# Reading a Nanobody Interface on a Rieske Domain, One Mutation at a Time

The target is a bacterial Rieske domain-containing protein, and the binder is a nanobody.

Target sequence: MGARCSAAAVRWDAGASADVPERGRLVVDAGETSVGIFRIDGALHAYENRCAHAGGPICQGLMVPRVVELLDERRAIIGSAFDETDLNIACPWHGAEYSIRTGRHAGKPAIALRRIPVEEVGGRIYVIA

Starting binder sequence: QVKLEESGGGLVQAGGSLRLSCAASGSTSSIDYVGWFRQAPGKEREFVADISWKTGRPYYADSVKGRFTIYRDNYKNTVYLQMNSLKPEDTAVYYCNALTWTSPDDYWGQGTQVTVSS

Computed backbone of the complex, before any changes:
């Protein structure tokens, strides 16, 4: 990560904690940045609402379980299953999937959504964008 | 900010075991996940495992499930990767990685070499 010069981030009140229930989401504007906020295992995760593939509104996509590969002893794929405890978000434009808990692309973890810092204080949610 | 220091890599025969350690320091209260990626020569870096700081819940790549175990020492801010039944295809540089709720950026260790001989 090289040195970065950027405009000062602003702390935005994004709403009430109750607006993002477990496995729920909220999409808000933080100035000129559209932000999606998700709750997974009690923790909040926030991302810019912009898919790394083509810029689509990723945070408005379908929340789907991660597809896991079933492997034999030689690590050959013998089938697929769903991990209902590990959710992805699928981009509505081209179906690219990203881990909701980390923001990383399902197939190429070097590709990721822009993570947005998020705080939960006094029953309110704040994002820093 | 979070600083990560790996240790525990080395040379081991196929079928053997190694335990990697990643010591986290700095702003460790802001960690979401700490875990491991690996990169073999000529290949892309790939996810191995991570662990939630809040819940202690582990997550594994499909190719390592049942052989690798990730766990945390709550008193030392250290994450361990126990690697059993090692195979030559596990040979890689293993990197510790952390995600925080306070920064858009990943934090990376310097990497530790694991070499599994046949």
């Amino acid at each position: 990560m090289g040195a970065r010069c950027s405009a000062a981030a602003v702390r935005w009140d994004a709403g009430a904690s109750a607006d993002v229930p477990e496995r729920g989401r909220l999409v808000v504007d933080a100035g000129e940045t559209s932000v999606g906020i998700f709750r997974i295992d009690g923790a909040l995760h926030a991302y810019e609402n912009r898919c790394a593939h083509a810029g689509g509104p990723i945070c408005q996509g379908l929340m789907v379980p991660r597809v896991v590969e079933l492997l034999d002893e030689r690590r050959a794929i013998i089938g697929s299953a769903f991990d209902e405890t590990d959710l992805n978000i699928a981009c509505p434009w081209h179906g690219a999937e990203y881990s909701i808990r980390t923001g990383r692309h399902a197939g190429k973890p070097a590709i990721a959504l822009r993570r947005i810092p998020v705080e939960e204080v006094g029953g309110r949610i704040y994002v820093i964008a | 900010q979070v600083k990560l220091e790996e240790s525990g890599g080395g040379l081991v025969q196929a079928g053997g075991s190694l335990r990697l350690s990643c010591a986290a320091s700095g702003s460790t209260s802001s960690i979401d996940y700490v875990g491991w990626f690996r990169q073999a020569p000529g290949k892309e870096r790939e996810f191995v495992a991570d662990i939630s700081w809040k819940t202690g819940r582990p997550y594994y790549a499909d190719s390592v499930k049942g052989r690798f175990t990730i766990y945390r020492d709550n008193y030392k801010n250290t994450v361990y990767l126990q690697m059993n039944s090692l195979k030559p295809e596990d040979t890689a540089v293993y990197y510790c990685n952390a995600l925080t709720w306070t920064s858009p950026d990943d934090y990376w260790g310097q990497g530790t070499q694991v070499t599994v001989s046949s």

Everything said here about structure or binding comes from computation; nothing has been measured in a laboratory. Residues are numbered sequentially along each chain as shown, not by an antibody scheme.

## The site

Rieske domains typically hold an iron-sulfur cluster and take part in electron transfer. The nanobody's modelled site on this one is rich in charge. Arg66, Arg75, Arg101, Arg104 and Arg115 supply positive charge, Asp41, Glu69 and Asp86 supply negative charge, and His45, Thr85, Thr102, Pro109, Pro117 and Val118 lie among them.

In the starting model, all three binder loops touch this surface. In CDR1, Asp32 forms a salt bridge with target Arg115. In CDR2, Asp50 pairs with target Arg101, and Arg57 with target Asp41. In CDR3, Asp106 pairs with target Arg104, while Leu99 lies against Thr102, Arg104 and Arg115. The binder's framework helps too: Asp62 pairs with target Arg66, and Phe37 rests on Arg104 and Pro109.

Each round below changes the current lead, which at first is the starting design.

## Tyr33, Arg57 and Pro104

Tyr33 sits in CDR1, its aromatic ring against target Arg101. True or false: Y33S would cost the binder some of its binding to the target?

Prediction: True, and the loss is large. The model no longer settles on a trustworthy docking, so Ser33's contacts can't be read. A likely reason is that serine is too small to replace the ring's contact with arginine. The current lead stays.

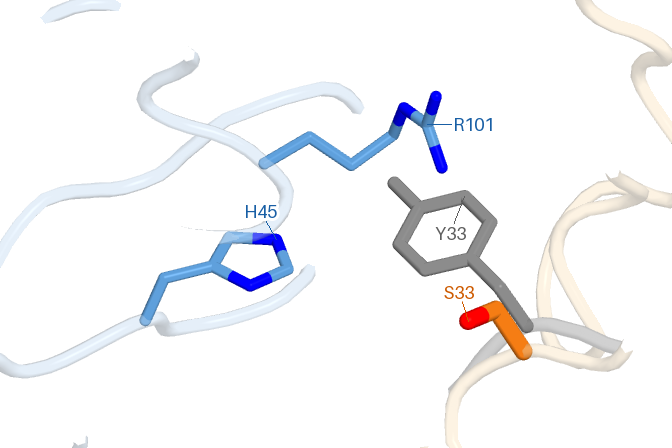
Y33S in close-up, with the old side chain in gray, the new one in orange, and target residues His45 and Arg101 in blue. Throughout, dashed lines are the polar contacts of just the one model drawn; the text counts only contacts that most of the models share.

Arg57, in CDR2, forms a salt bridge with target Asp41 and hydrogen bonds with Thr85, including its backbone. Can I order R57P without worrying about losing binding?

Prediction: No, binding likely drops sharply. No reliable placement emerges for the variant. Proline has neither the positive charge nor the hydrogen-bonding side chain of arginine, which probably matters beside an aspartate. The current lead is unchanged.

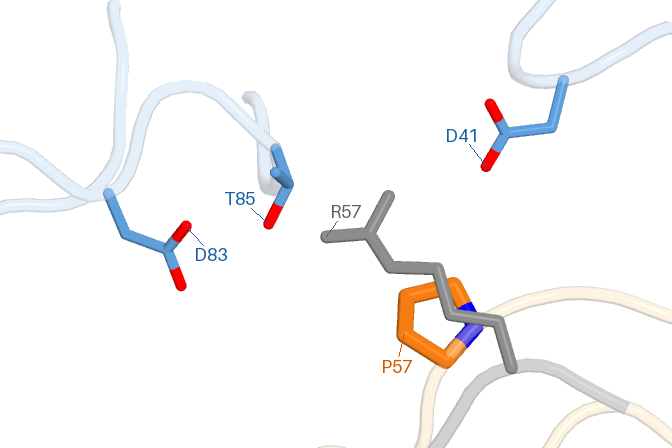
R57P in close-up, with target residues Asp41, Asp83 and Thr85.

Pro104, in CDR3, rests against target Pro117. Could you give me your best estimate of whether P104Y strengthens, weakens or preserves binding to the target?

Prediction: Weakens, by this estimate, and by a wide margin. The modelled complex becomes too uncertain to interpret. Tyrosine is much bulkier than proline and may not fit the same space. The mutation is not carried forward.

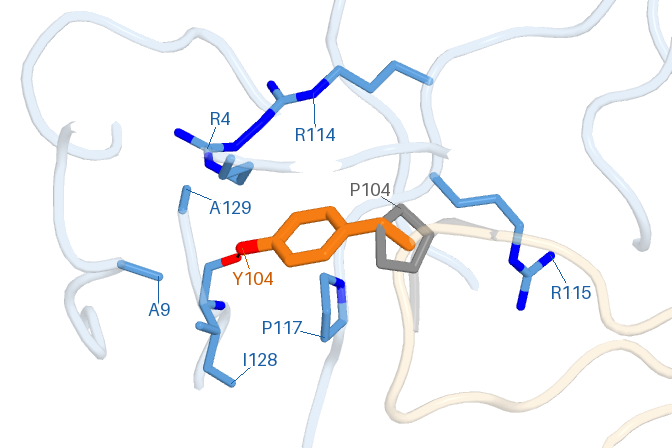
P104Y in close-up, with nearby target residues including Arg115 and Pro117.

## Around Asp41 and Arg104

This round pairs two mutations. Tyr59, in CDR2, hydrogen bonds to target Asp41 and packs against Asp86 and Arg101. Asp105, in CDR3, has no steady contact with the target. State whether Y59S together with D105E is favourable or unfavourable for binding.

Prediction: Strongly unfavourable. The pose can't be trusted, so neither new side chain can be assigned contacts. Losing the aromatic surface at 59 is a plausible cause, but the pair doesn't separate the two effects. The current lead stays.

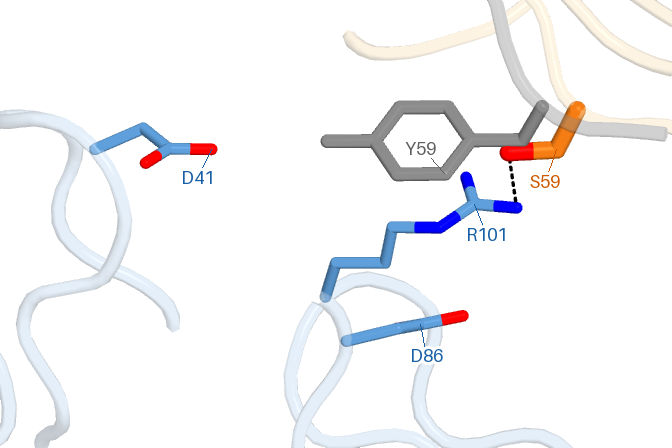
Y59S in close-up, with target residues Asp41, Asp86 and Arg101.

Lys54, in CDR2, uses its side chain to hydrogen bond to the backbone of target Gly42. Does the K54I variant still hold onto the target as well as before?

Prediction: No, it holds on much less well. The model offers no dependable view of Ile54. Isoleucine's nonpolar side chain can't make the lysine's hydrogen bond, though one lost bond hardly accounts for so large a fall. The lead doesn't change.

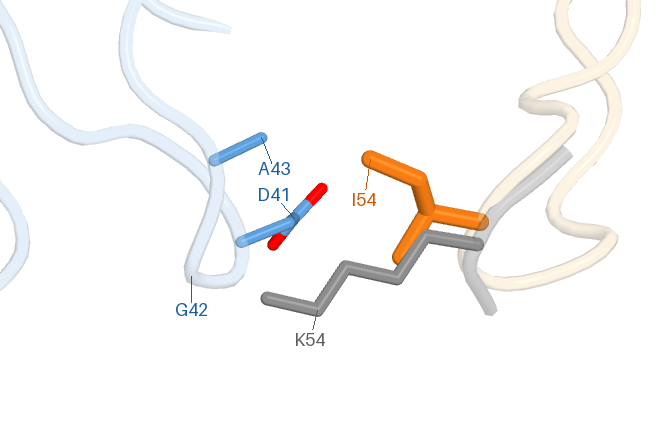
K54I in close-up, with target residues Asp41, Gly42 and Ala43.

Two CDR3 mutations come together next. Thr102 only grazes target Pro117, while Asp106 forms a salt bridge with target Arg104. State whether T102I plus D106I is favourable or unfavourable for binding.

Prediction: Unfavourable, by a large margin. Confidence in the docking collapses. Isoleucine carries no charge, so it can't replace aspartate as a partner for Arg104; that may be the main problem, but this round doesn't isolate it. The current lead remains.

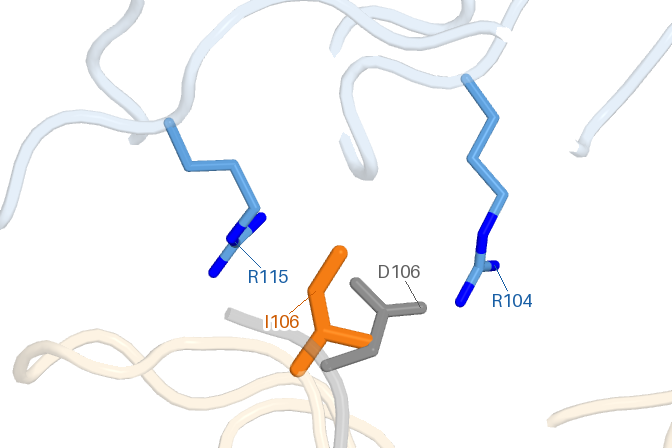
D106I, laid onto the earlier design's pose, with target residues Arg104 and Arg115.

Now consider V34M with D105G. Neither Val34, in CDR1, nor Asp105, in CDR3, makes a steady contact with the target. True or false: this pair would cost the binder some of its binding?

Prediction: True, binding is lost, though less severely than in the rounds so far. Met34 still makes no steady contact, and Gly105 only brushes target Arg115. Elsewhere, Tyr59 loses its packing on Asp86, Trp101 its backbone bond with Val118, and Pro104 its packing on Pro117. Glycine may loosen the CDR3 loop, but the contacts don't show which mutation is responsible. The lead stays put.

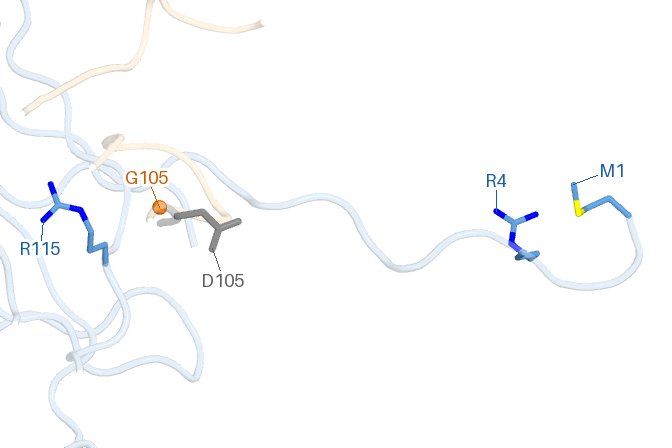
D105G in close-up, with target residues Met1, Arg4 and Arg115.

## From His45 to Arg101

Tyr59 returns, still bonded to target Asp41 and packed on Asp86 and Arg101. Alongside it is Trp101, in CDR3, which meets target Val118 through a backbone-to-backbone hydrogen bond. Can I order Y59H with W101S without worrying about losing binding?

Prediction: Yes, binding should improve. His59 keeps the packing on Arg101 but gives up the contacts with Asp41 and Asp86. Ser101 keeps the backbone bond, which suggests that this contact doesn't need the tryptophan side chain. Asp32 also comes to rest on target His45. The gain belongs to the pair, which becomes the current lead.

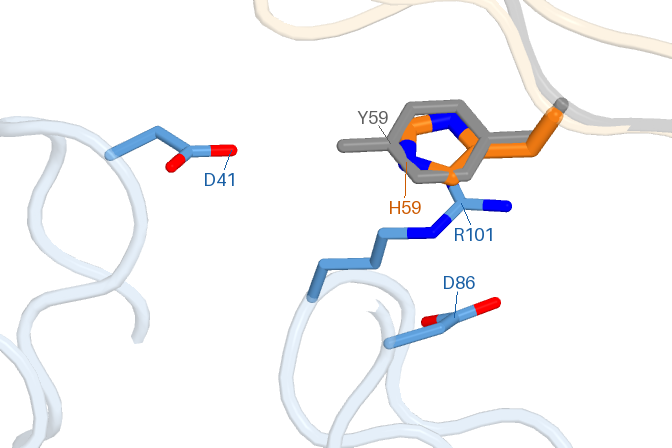
Y59H in close-up, with target residues Asp41, Asp86 and Arg101.

In this new lead, Asp32, in CDR1, packs against target His45. Does the D32Q variant still hold onto the target as well as before?

Prediction: Yes, and even better. Gln32's side chain hydrogen bonds to the backbone of target Leu44 and to Arg115. Glutamine's neutral, polar amide probably suits this spot because it can bond to both without needing a charge. D32Q joins the current lead.

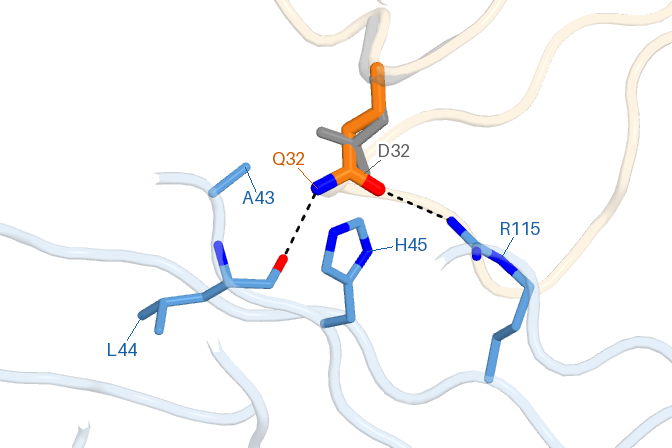
D32Q in close-up, with target residues Ala43, Leu44, His45 and Arg115.

Asp106, in CDR3, still holds its salt bridge with target Arg104. Could you estimate whether D106R strengthens, weakens or preserves binding?

Prediction: Weakens, by this estimate, and heavily. The variant has no pose worth reading. Arginine would set positive charge against positive charge, a likely source of repulsion. The lead is kept as it was.

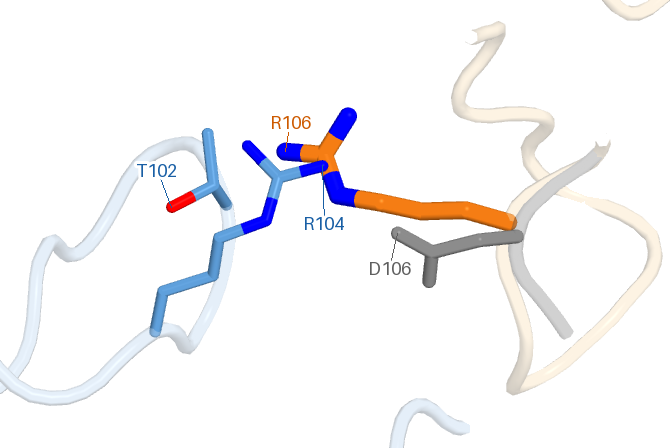
D106R, laid onto the earlier design's pose, with target residues Thr102 and Arg104.

Tyr33, in CDR1, now packs on target His45 and Arg101, and Asp50, in CDR2, forms a salt bridge with the same arginine. Can I order Y33F with D50S without worrying about losing binding?

Prediction: No, binding likely drops a great deal. The new contacts can't be stated with confidence. Serine is uncharged and so can't keep Asp50's salt bridge, which may explain much of the loss, although Y33F changes at the same time. The current lead holds.

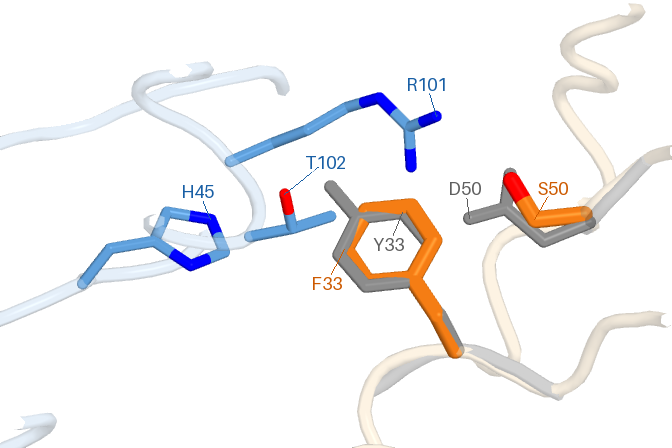
Y33F and D50S, laid onto the earlier design's pose, with target residues His45, Arg101 and Thr102.

## The Asp41, Thr85 and Asp86 edge

Arg57 packs on target Asp41 and forms a salt bridge with it; Asp106 does the same charge pairing with target Arg104. State whether R57I with D106Q is favourable or unfavourable for binding.

Prediction: Markedly unfavourable. This time the contacts are readable: Ile57 still packs on Asp41, and Gln106 hydrogen bonds to Arg104. Both salt bridges are gone, however, and that shared loss of charge is the likeliest reason. How much each mutation contributes is unknown. The lead stands.

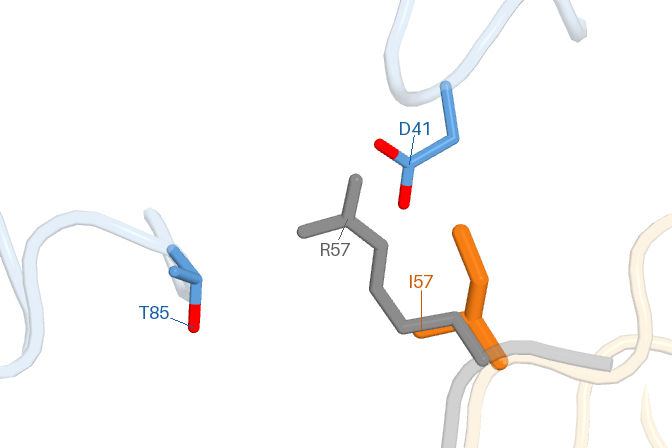
R57I in close-up, with target residues Asp41 and Thr85.

Two CDR2 neighbours change next. Arg57 has its salt bridge with target Asp41, and His59 packs on target Arg101. True or false: R57K with H59W would cost the binder some of its binding?

Prediction: False; it gains binding. Lys57 keeps the salt bridge and packs on Thr85. Trp59 hydrogen bonds to the backbone of Thr85 and packs on both Asp86 and Arg101. Preserved charge and a larger aromatic surface probably help, but the credit is shared. The pair enters the current lead.

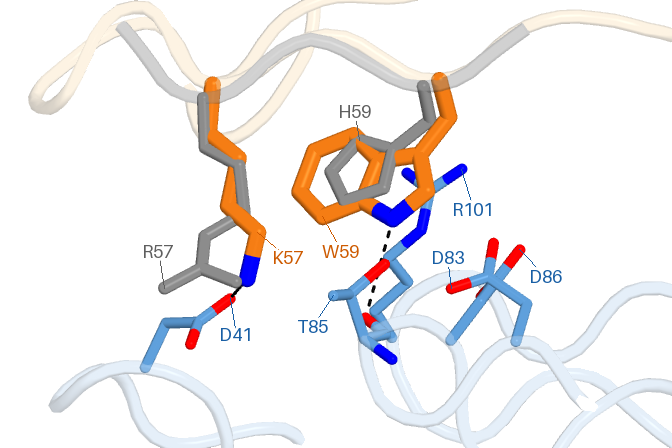
R57K and H59W in close-up, with target residues Asp41, Asp83, Thr85, Asp86 and Arg101.

Tyr33 now hydrogen bonds to target His45 while packing on Arg101. Asp105 still has no steady target contact. Does the variant with Y33S and D105Y still hold onto the target as well as before?

Prediction: No, it holds on far less well. Again the docking is too doubtful for contacts to be assigned. The loss of Tyr33's ring is a reasonable suspect, since Y33S alone also fares badly, but the part played by D105Y is unclear. The lead is not replaced.

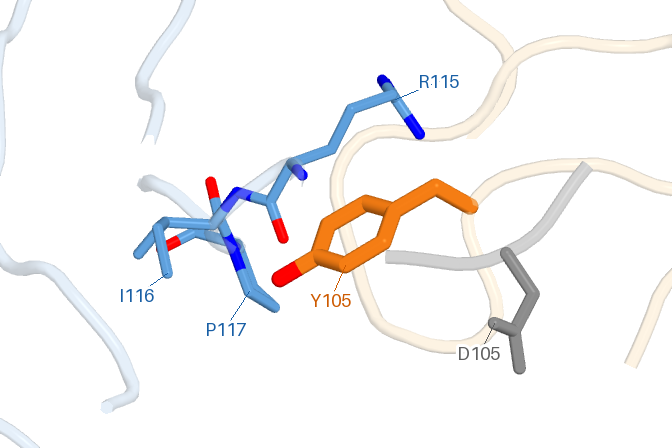
D105Y, laid onto the earlier design's pose, with target residues Arg115, Ile116 and Pro117.

Trp59 bonds to the backbone of target Thr85 and packs on Asp86 and Arg101. What is your best estimate: does W59Y strengthen, weaken or preserve binding?

Prediction: Preserves it, by this estimate. Tyr59 keeps the packing on Asp86 and Arg101 and hydrogen bonds to Asp41 instead, while Lys57 picks up a bond to the backbone of Thr85. Either aromatic side chain seems able to serve here. With nothing gained, the current lead keeps Trp59.

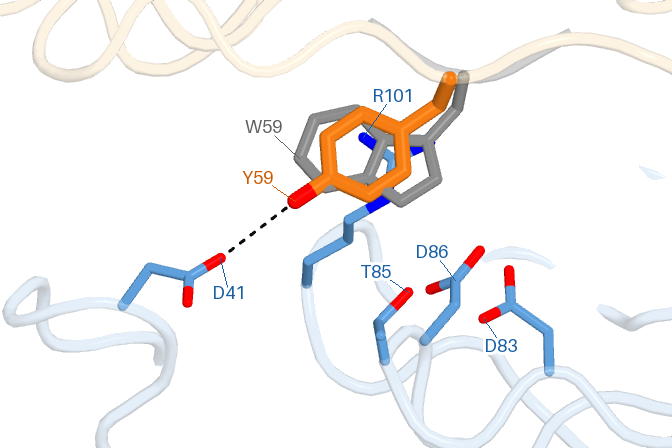
W59Y in close-up, with target residues Asp41, Asp83, Thr85, Asp86 and Arg101.

## Tyr33 and the CDR3 loop

Tyr33's hydrogen bond to target His45 and its packing on Arg101 are both in place. State whether Y33F, on its own, is favourable or unfavourable for binding.

Prediction: Unfavourable, a clear loss but not among the largest. Phe33 packs on His45, Arg101 and Thr102, yet the bond to His45 disappears, as does Ser101's backbone bond with Val118. Phenylalanine lacks tyrosine's hydroxyl, so the ring alone is probably not enough. The current lead remains.

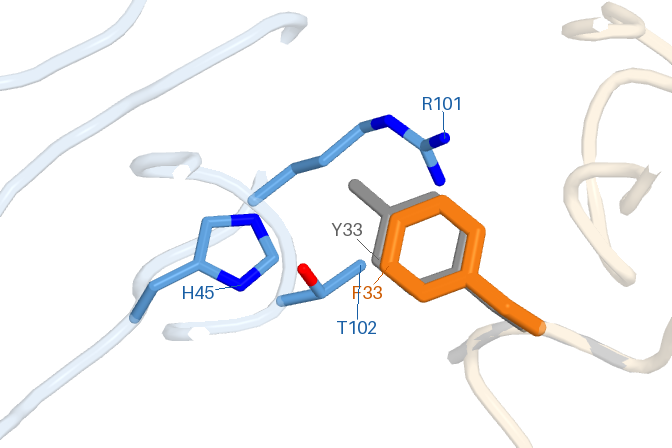
Y33F in close-up, with target residues His45, Arg101 and Thr102.

In CDR3, Leu99 packs on target Thr102, Arg104 and Arg115, and Pro104 on target Arg115 and Pro117. Can I order L99G with P104V without worrying about losing binding?

Prediction: No, binding likely falls steeply. Gly99 makes only slight contact with Arg115. Val104 still packs on Pro117, and its backbone hydrogen bonds to Arg115. Tyr33 trades its contacts with His45 and Arg101 for others, and Lys57 loses its salt bridge with Asp41. Glycine's lack of a side chain may leave the surface under Leu99 poorly covered, but the two mutations aren't separated. The lead is final as it stands.

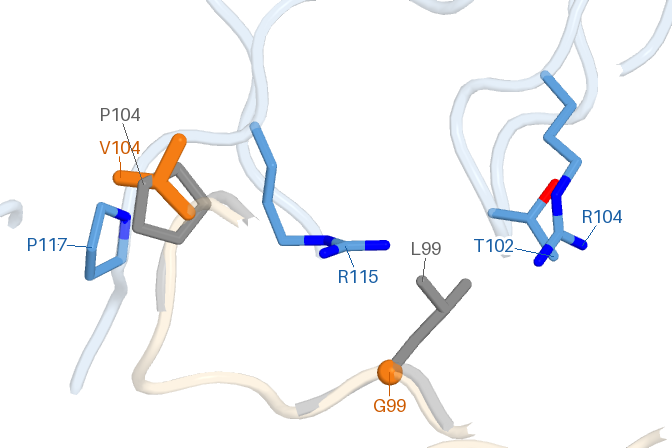
L99G and P104V in close-up, with target residues Thr102, Arg104, Arg115 and Pro117.

## What this target wants from a binder

The best design carries D32Q, R57K, Y59W and W101S, and its predicted binding is far better than the starting design's.

Final binder sequence: QVKLEESGGGLVQAGGSLRLSCAASGSTSSIQYVGWFRQAPGKEREFVADISWKTGKPWYADSVKGRFTIYRDNYKNTVYLQMNSLKPEDTAVYYCNALTSTSPDDYWGQGTQVTVSS

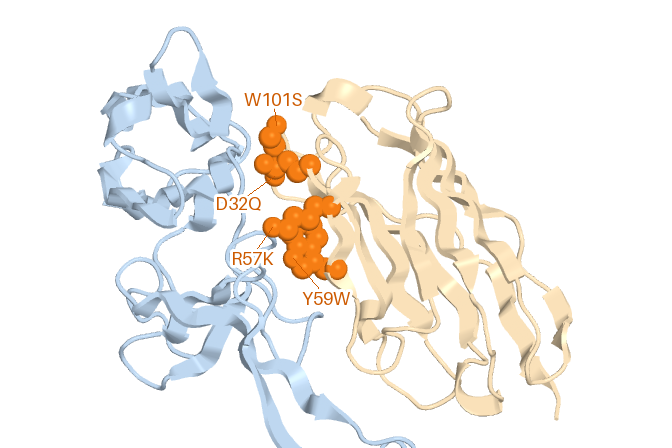
The whole final complex, with the target in pale blue, the binder in pale orange, and side chains that differ from the start shown as orange spheres.

The predictions favor matching the target's charges. Position 106 wants a negative side chain facing Arg104: D106R fails badly alone, and the isoleucine and glutamine versions fail in pairs. Position 57 wants a positive one facing Asp41, where lysine serves within a successful pair and proline does not serve at all. Asp50 probably matters for Arg101, though it was changed only alongside Tyr33. Lys54 also appears worth keeping.

Position 33 favors tyrosine, with both its ring and its hydroxyl: serine is predicted to be much worse, and phenylalanine worse. Position 59 favors a broad aromatic, with tryptophan and tyrosine about equal in the final setting. Position 32 favors glutamine over aspartate. Position 101 appears to tolerate serine, since its contact runs through the backbone.

In CDR3, keeping Pro104 is the safer choice, as tyrosine there is predicted to be very damaging. Leu99 probably should stay as well, though it was tested only together with Pro104. Asp105 never changed alone, so its own preference remains open. The framework contacts of Phe37 and Asp62 persist in the final model, but were never tested by mutation.